Engineer: The target is a BlaI/MecI/CopY family transcriptional regulator from Actinomycetes: MKARNGDLQAAVLDVLWAAEEDLTVREVQQRLHTSRELAYNTVLTVLDTLFKKNLVKRRLLGRAFVYRPSDSREAHTAEVMAHTLDNGGDRSAALLHFVGKITEADLTALRQLIDSDDDKGTRS

The starting design is a 78-residue helical minibinder: SEIEEAIAIFKERAKEYESMSAEDQQDLIDNLQQIIVMAKSALESPSLSEEEREEIKELIKELKKEYKEFVKKFKESN

Predicted complex (target, then binder):
């Protein structure tokens, strides 16, 4: 097995983002689509790791805890991007290289968002 | 706290262990395992007093003993 904990962590988050309700460990286990059955304890451990990273929240519902993502998929992605930029040396240089790697369509969309959105989405 | 509430619910359910289906017995054991993981996570909080930290450590020790006993009991009957 060459799958890493990061791959399973991403899969668990995807399950939670797709759900319309908070999920128990067992419900996450049942919704995971992997090449093999995962043990309850494996899923529990991954959810606990995500909780410690503040990537999921949990609350007691009846006799079991339920989990939900701390942020939307998009907000999570934005946080990862910002963190990468903070650790990547010169921000201006990193951004210049990033602009060279994205499509013209994405660059146009970014410009339009910045120009038309008065920061309401970027400040929350 | 939610952990204390979950422990109380576990203890009440555990009184009926022998009359439970195997599925419900497994669910009970799963819930106990979850409580133990959560207690360990709570122990990592830097805001705990020394007294609170020791209380949680003793609680984890007790819960782990119960977990081992229930797992053994479950395997012996199933």
């Amino acid at each position: 097995m060459k799958a890493r904990n990061g791959d399973l962590q991403a899969a668990v988050l995807d399950v939670l983002w797709a759900a319309e309700e908070d999920l128990t460990v067992r419900e996450v286990q049942q919704r995971l689509h992997t090449s093999r059955e995962l043990a309850y304890n494996t899923v529990l451990t991954v959810l606990d790791t995500l909780f410690k990273k503040n990537l999921v929240k949990r609350r007691l519902l009846g006799r079991a805890f339920v989990y939900r993502p701390s942020d939307s998929r998009e907000a999570h992605t934005a946080e990862v991007m910002a963190h990468t930029l903070d650790n990547g040396g010169d921000r201006s240089a990193a951004l210049l290289h990033f602009v060279g790697k994205i499509t013209e369509a994405d660059l146009t969309a970014l410009r339009q968002l910045i120009d038309s959105d008065d920061d309401k989405g970027t400040r929350s | 706290s939610e952990i204390e509430e979950a422990i109380a619910i576990f203890k009440e359910r555990a009184k009926e262990y022998e009359s439970m289906s195997a599925e419900d017995q497994q669910d009970l054991i799963d819930n106990l395992q979850q409580i133990i993981v959560m207690a360990k996570s709570a122990l990592e909080s830097p805001s705990l007093s020394e007294e609170e930290r020791e209380e949680i450590k003793e609680l984890i020790k007790e819960l782990k003993k119960e977990y081992k006993e229930f797992v053994k009991k479950f395997k012996e009957s199933n």

How does it sit on the target?

Analyst: Every structure and outcome here is a computed prediction, with no assay behind it. On binder helix 1, Glu2, Glu5 and Ala6 cover the target's strand residues Leu60 and Phe65, while Ile9 and Arg13 meet target Arg63 in a loop. Binder helix 2 runs from Asp30, paired with target Arg26, to Glu44, paired with target Lys52. Between them, binder Gln34, Val37 and Met38 lie across target Leu44 and Phe65. This is our first reference, the best design so far.

Engineer: What happens with I3S, S41N and E44R?

Analyst: Together they are predicted to be very damaging. In the reference, binder Ser41 hydrogen-bonds to target Asp48, Glu44 pairs with the target's lysine, and Ile3 has no steady partner. The mutant cannot be placed reliably. Arginine facing target Lys52 may be repelled, but no swap is isolated.

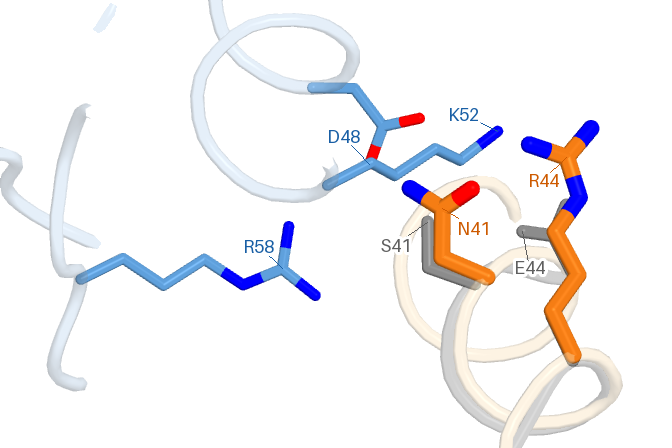
S41N and E44R overlaid on the reference pose, with old side chains gray, new ones orange, and target Asp48, Lys52 and Arg58 blue. Dashes in these pictures mark polar contacts in a single prediction; the text counts only contacts that most of the models share.

Engineer: And S41T alone?

Analyst: The modelled interaction gets stronger, and this mutant becomes the reference. Threonine keeps serine's hydrogen bond to target Asp48 and also rests against target Phe51 and Lys52. Its extra methyl group probably supplies that packing.

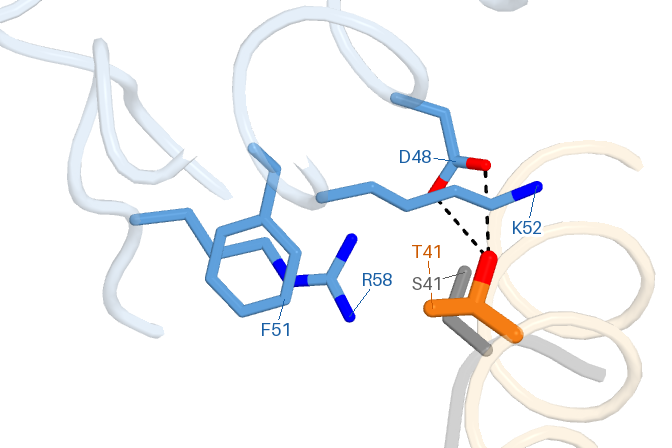
S41T with target Asp48, Phe51, Lys52 and Arg58.

Engineer: What about E2Y, I3F and A6I on helix 1?

Analyst: The modelled interaction gets far weaker, with no dependable pose. In the reference, binder Glu2 hydrogen-bonds to the backbone of target Leu60, binder Ala6 nestles against target Leu60 and Phe65, and binder Ile3 only grazes the latter. Bulkier residues may crowd this patch, though their effects cannot be separated.

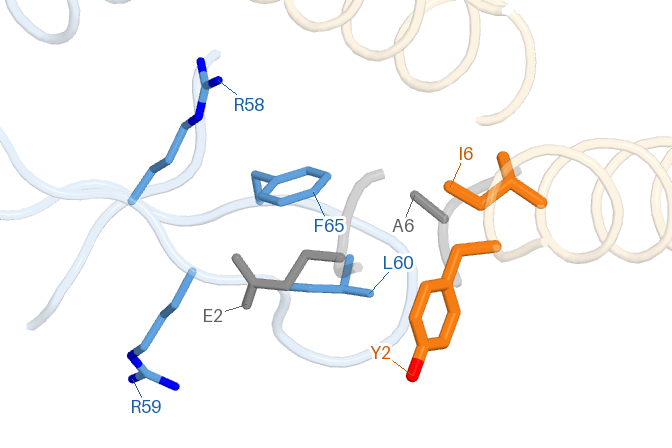
E2Y and A6I overlaid on the reference pose, with target Arg59, Leu60 and Phe65.

Engineer: How does S45Y fare, in the loop after helix 2?

Analyst: It is predicted to be tolerated, and the reference stays. Serine has no lasting contact, and tyrosine merely brushes target Phe51 and Arg58, apparently too lightly to matter.

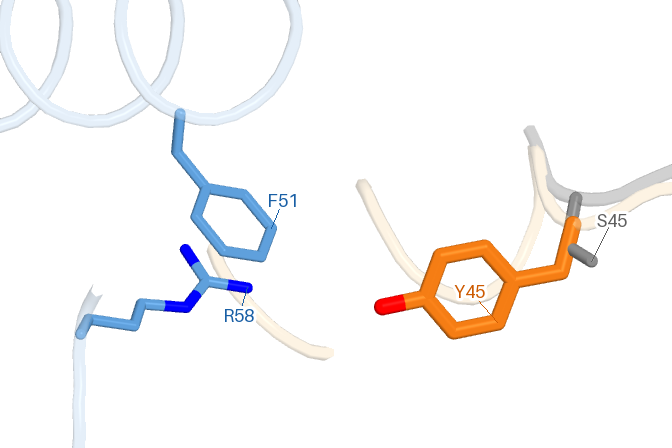
S45Y with target Phe51 and Arg58.

Engineer: Suppose we combine E2F, R13E and Q34T.

Analyst: That is predicted to be severely damaging. Binder Phe2 keeps glutamate's packing but loses the hydrogen bond to target Leu60. Binder Thr34 bonds to target Tyr40 instead of Tyr67 and the Phe65 backbone. Binder Glu13 replaces a like-charge encounter with a salt bridge to target Arg63, which binder Asp24 also gains, and binder Ile35 reaches target Phe65. The losses may outweigh these gains, but the contacts identify no single cause.

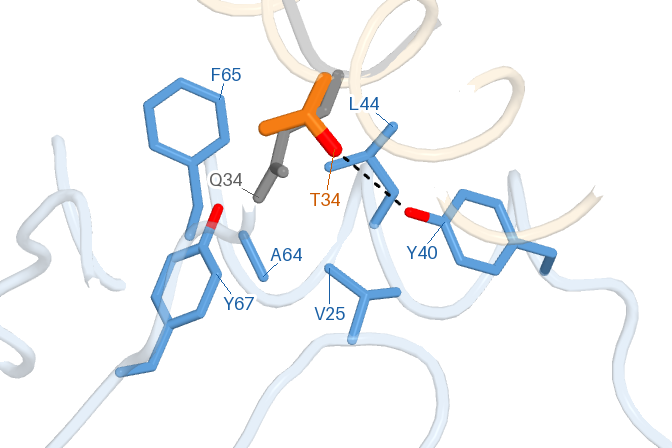
Q34T with target Tyr40, Leu44, Phe65 and Tyr67.

Engineer: And R13E with D27Y and D30Y?

Analyst: A much weaker modelled interaction results. Binder Glu13 touches target Arg63 without a salt bridge. Binder Tyr27 leans on target Arg26 and Arg63, where aspartate made little contact. Binder Tyr30 stays against target Tyr40 but loses the backbone hydrogen bond, and binder Glu2 loses packing on target Arg59 and Leu60. The added rings may unsettle the fit.

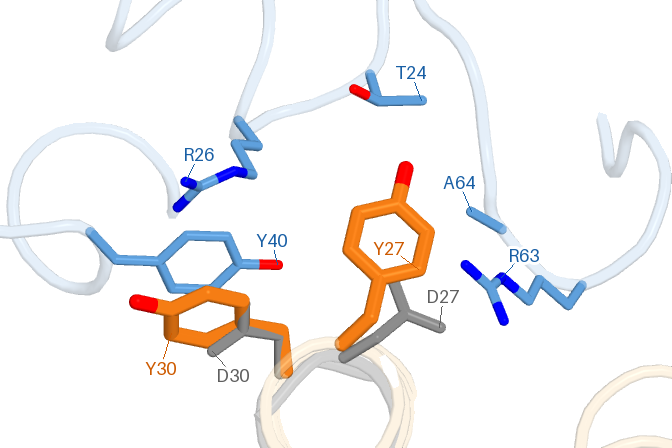
D27Y and D30Y with target Arg26, Tyr40 and Arg63.

Engineer: What do I7V, Q33M and Q34S do?

Analyst: They are predicted to be advantageous, and all join S41T in the reference. Binder position 7 has no steady contact before or after. Binder Met33 gives up glutamine's contact with target Asn41, and binder Ser34 gives up target Phe65 and Tyr67, while both still touch target Leu44. Methionine may suit that nonpolar neighbour and serine may ease crowding, but with hydrogen bonds lost, the contacts do not explain the gain or credit any one swap.

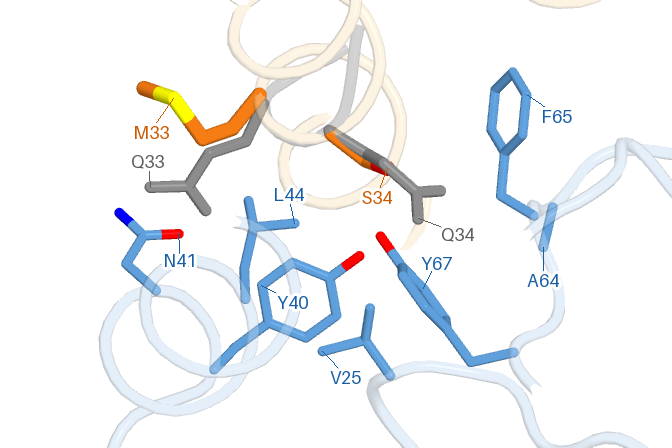
Q33M and Q34S with target Asn41, Leu44, Phe65 and Tyr67.

Engineer: How about D30N, M38N and K68A?

Analyst: The modelled interaction weakens sharply, leaving the placement uncertain. In the reference, binder Asp30 has a salt bridge to target Arg26, plus packing and a backbone hydrogen bond with target Tyr40. Binder Met38 lies against target Arg58 and Phe65, while binder Lys68, on helix 3, has no steady partner. From this mutant alone, either interface swap could be responsible.

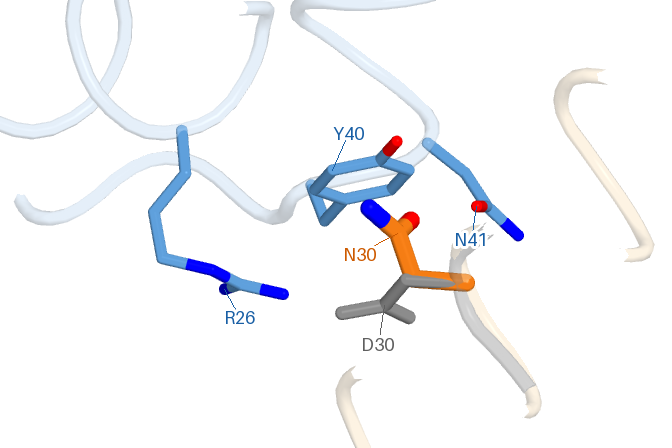
D30N from the combined mutant overlaid on the reference pose, with target Arg26, Tyr40 and Asn41.

Engineer: And D30N by itself?

Analyst: It too is predicted to be very damaging, with no reliable pose. Asparagine is close to aspartate in shape but uncharged, which suggests that attraction to target Arg26 matters. This swap suffices to account for the previous outcome.

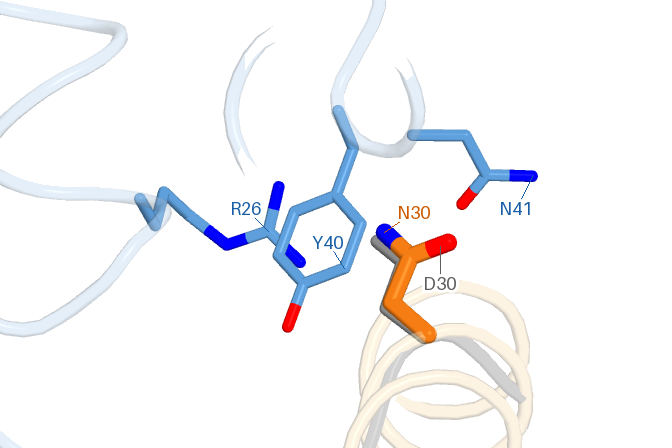
D30N overlaid on the reference pose, with target Arg26, Tyr40 and Asn41.

Engineer: What of N31G, next door?

Analyst: The modelled interaction gets much weaker, and no clear pose emerges. Binder Asn31 only skims target Tyr40, Arg63 and Ala64, so contacts explain little. Glycine's flexibility may destabilize helix 2.

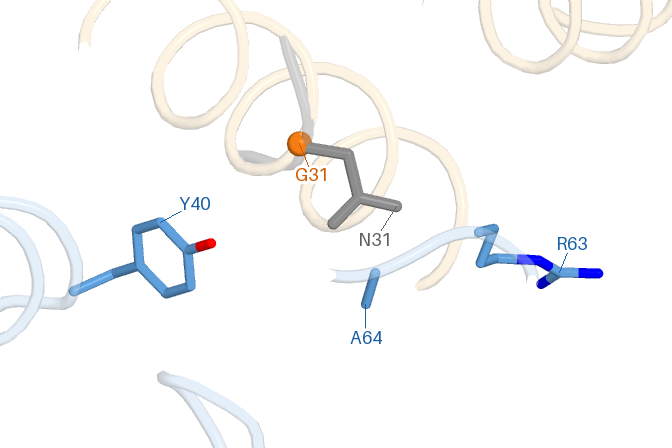
N31G overlaid on the reference pose, with target Tyr40, Arg63 and Ala64.

Engineer: What does S34M give?

Analyst: A far weaker modelled interaction, without a trustworthy placement. Binder Ser34 sits against target Leu44, where methionine may fit poorly. Size alone is an incomplete explanation, since the similarly long but polar glutamine fits in earlier references.

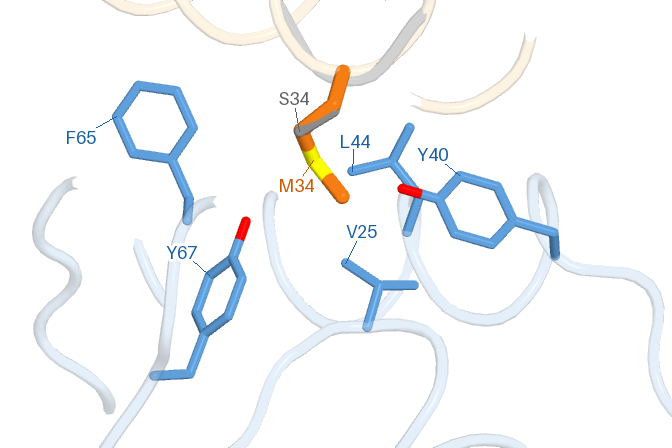
S34M overlaid on the reference pose, with target Tyr40, Leu44, Phe65 and Tyr67.

Engineer: Take A6L, D30S and N31L together.

Analyst: This mutant is predicted to be highly damaging, and its contacts cannot be assigned. Serine removes the charge facing target Arg26, a plausible cause given D30N. The leucines replace a small alanine against target Leu60 and Phe65 and a lightly engaged asparagine, and either could contribute.

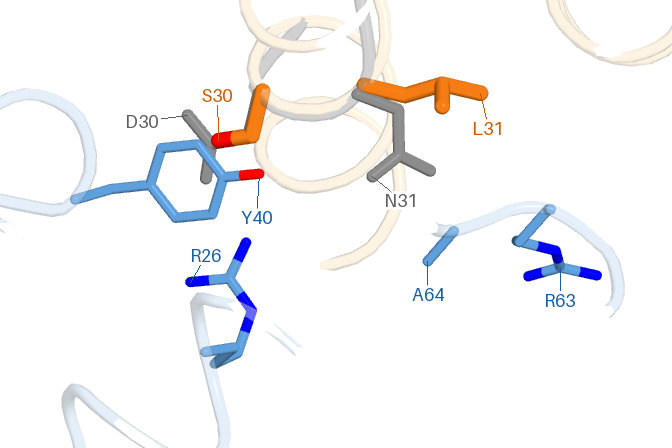
D30S and N31L overlaid on the reference pose, with target Arg26, Tyr40, Arg63 and Ala64.

Engineer: How does M38N do alone?

Analyst: The modelled interaction is essentially unchanged, so the reference keeps methionine. Asparagine still lies against target Arg58 and Phe65 and adds a hydrogen bond to that arginine. Elsewhere, binder Glu44 gains packing with target Lys52, while binder Glu2 loses it with target Phe65.

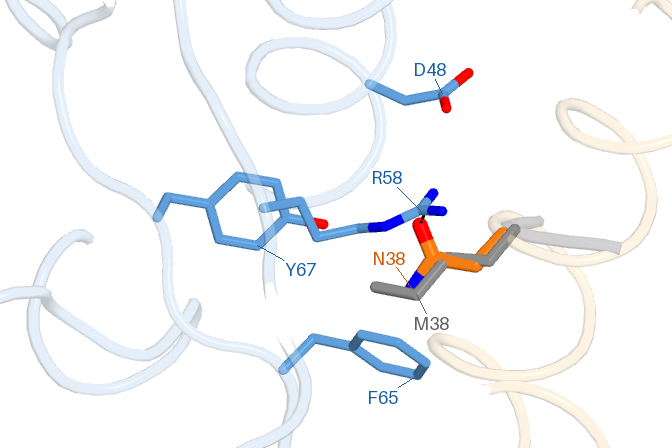
M38N with target Asp48, Arg58, Phe65 and Tyr67.

Engineer: And E2R?

Analyst: The swap is predicted to be very damaging, and the pose is unresolved. Binder Glu2 lies along target Arg59, Leu60 and Phe65 and bonds to the leucine's backbone. Arginine probably cannot reproduce that bond, and brings positive charge near target Arg58 and Arg59.

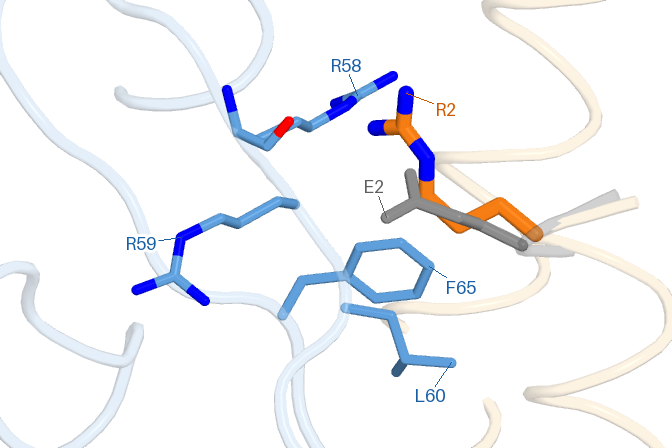
E2R overlaid on the reference pose, with target Arg58, Arg59, Leu60 and Phe65.

Engineer: What about P46E in the loop?

Analyst: It is predicted to be tolerated but is not carried forward. Neither proline nor glutamate holds a contact with the target, which fits the lack of change.

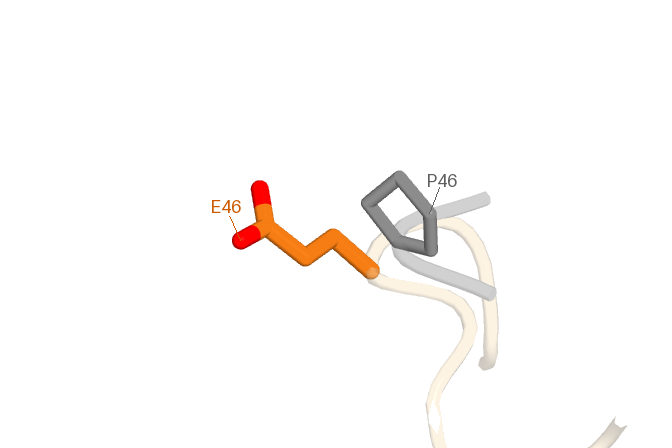
P46E, with no target residue near enough to draw.

Engineer: And M38D?

Analyst: The modelled interaction gets far weaker, with no credible pose. Aspartate might seem a partner for target Arg58, but methionine also covers target Phe65. Since neutral asparagine is tolerated, the likely cost is burying a charge beside that ring.

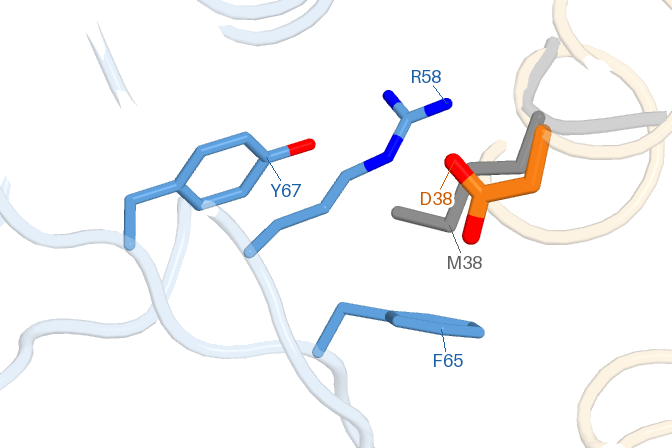
M38D overlaid on the reference pose, with target Arg58, Phe65 and Tyr67.

Engineer: Which design is best overall?

Analyst: The one carrying I7V, Q33M, Q34S and S41T, which has a confidently modelled interface and is predicted to bind better than the start: SEIEEAVAIFKERAKEYESMSAEDQQDLIDNLMSIIVMAKTALESPSLSEEEREEIKELIKELKKEYKEFVKKFKESN

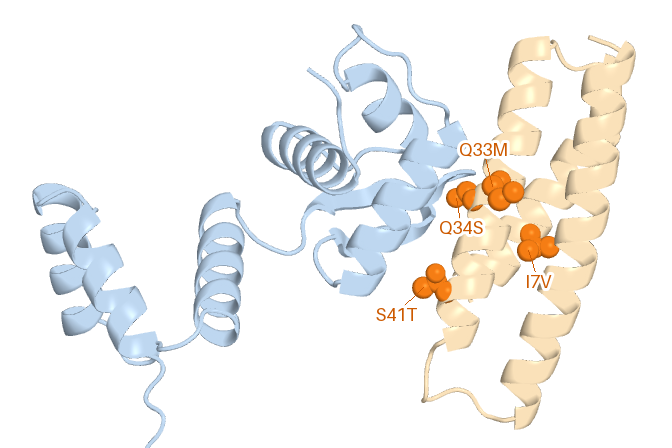
The final complex, with the target pale blue, the binder pale orange, and side chains that differ from the start as orange spheres.

Engineer: So what does this target want from a binder?

Analyst: The predictions favor acidic residues at binder position 2, by the backbone of target Leu60, and at position 30, opposite target Arg26. They favor threonine at 41, which bonds to target Asp48 while packing against Phe51 and Lys52, and an uncharged methionine or asparagine at 38, over target Phe65. Binder Met33 and Ser34 are favored beside target Leu44, though only as a set with Val7. The case for keeping binder Ala6 small and Glu44 acidic also rests on combined swaps.

On the binder, the predictions argue against arginine at 2, losing the charge at 30, glycine at 31, methionine at 34 and aspartate at 38. The loop swaps at 45 and 46 offer no predicted gain.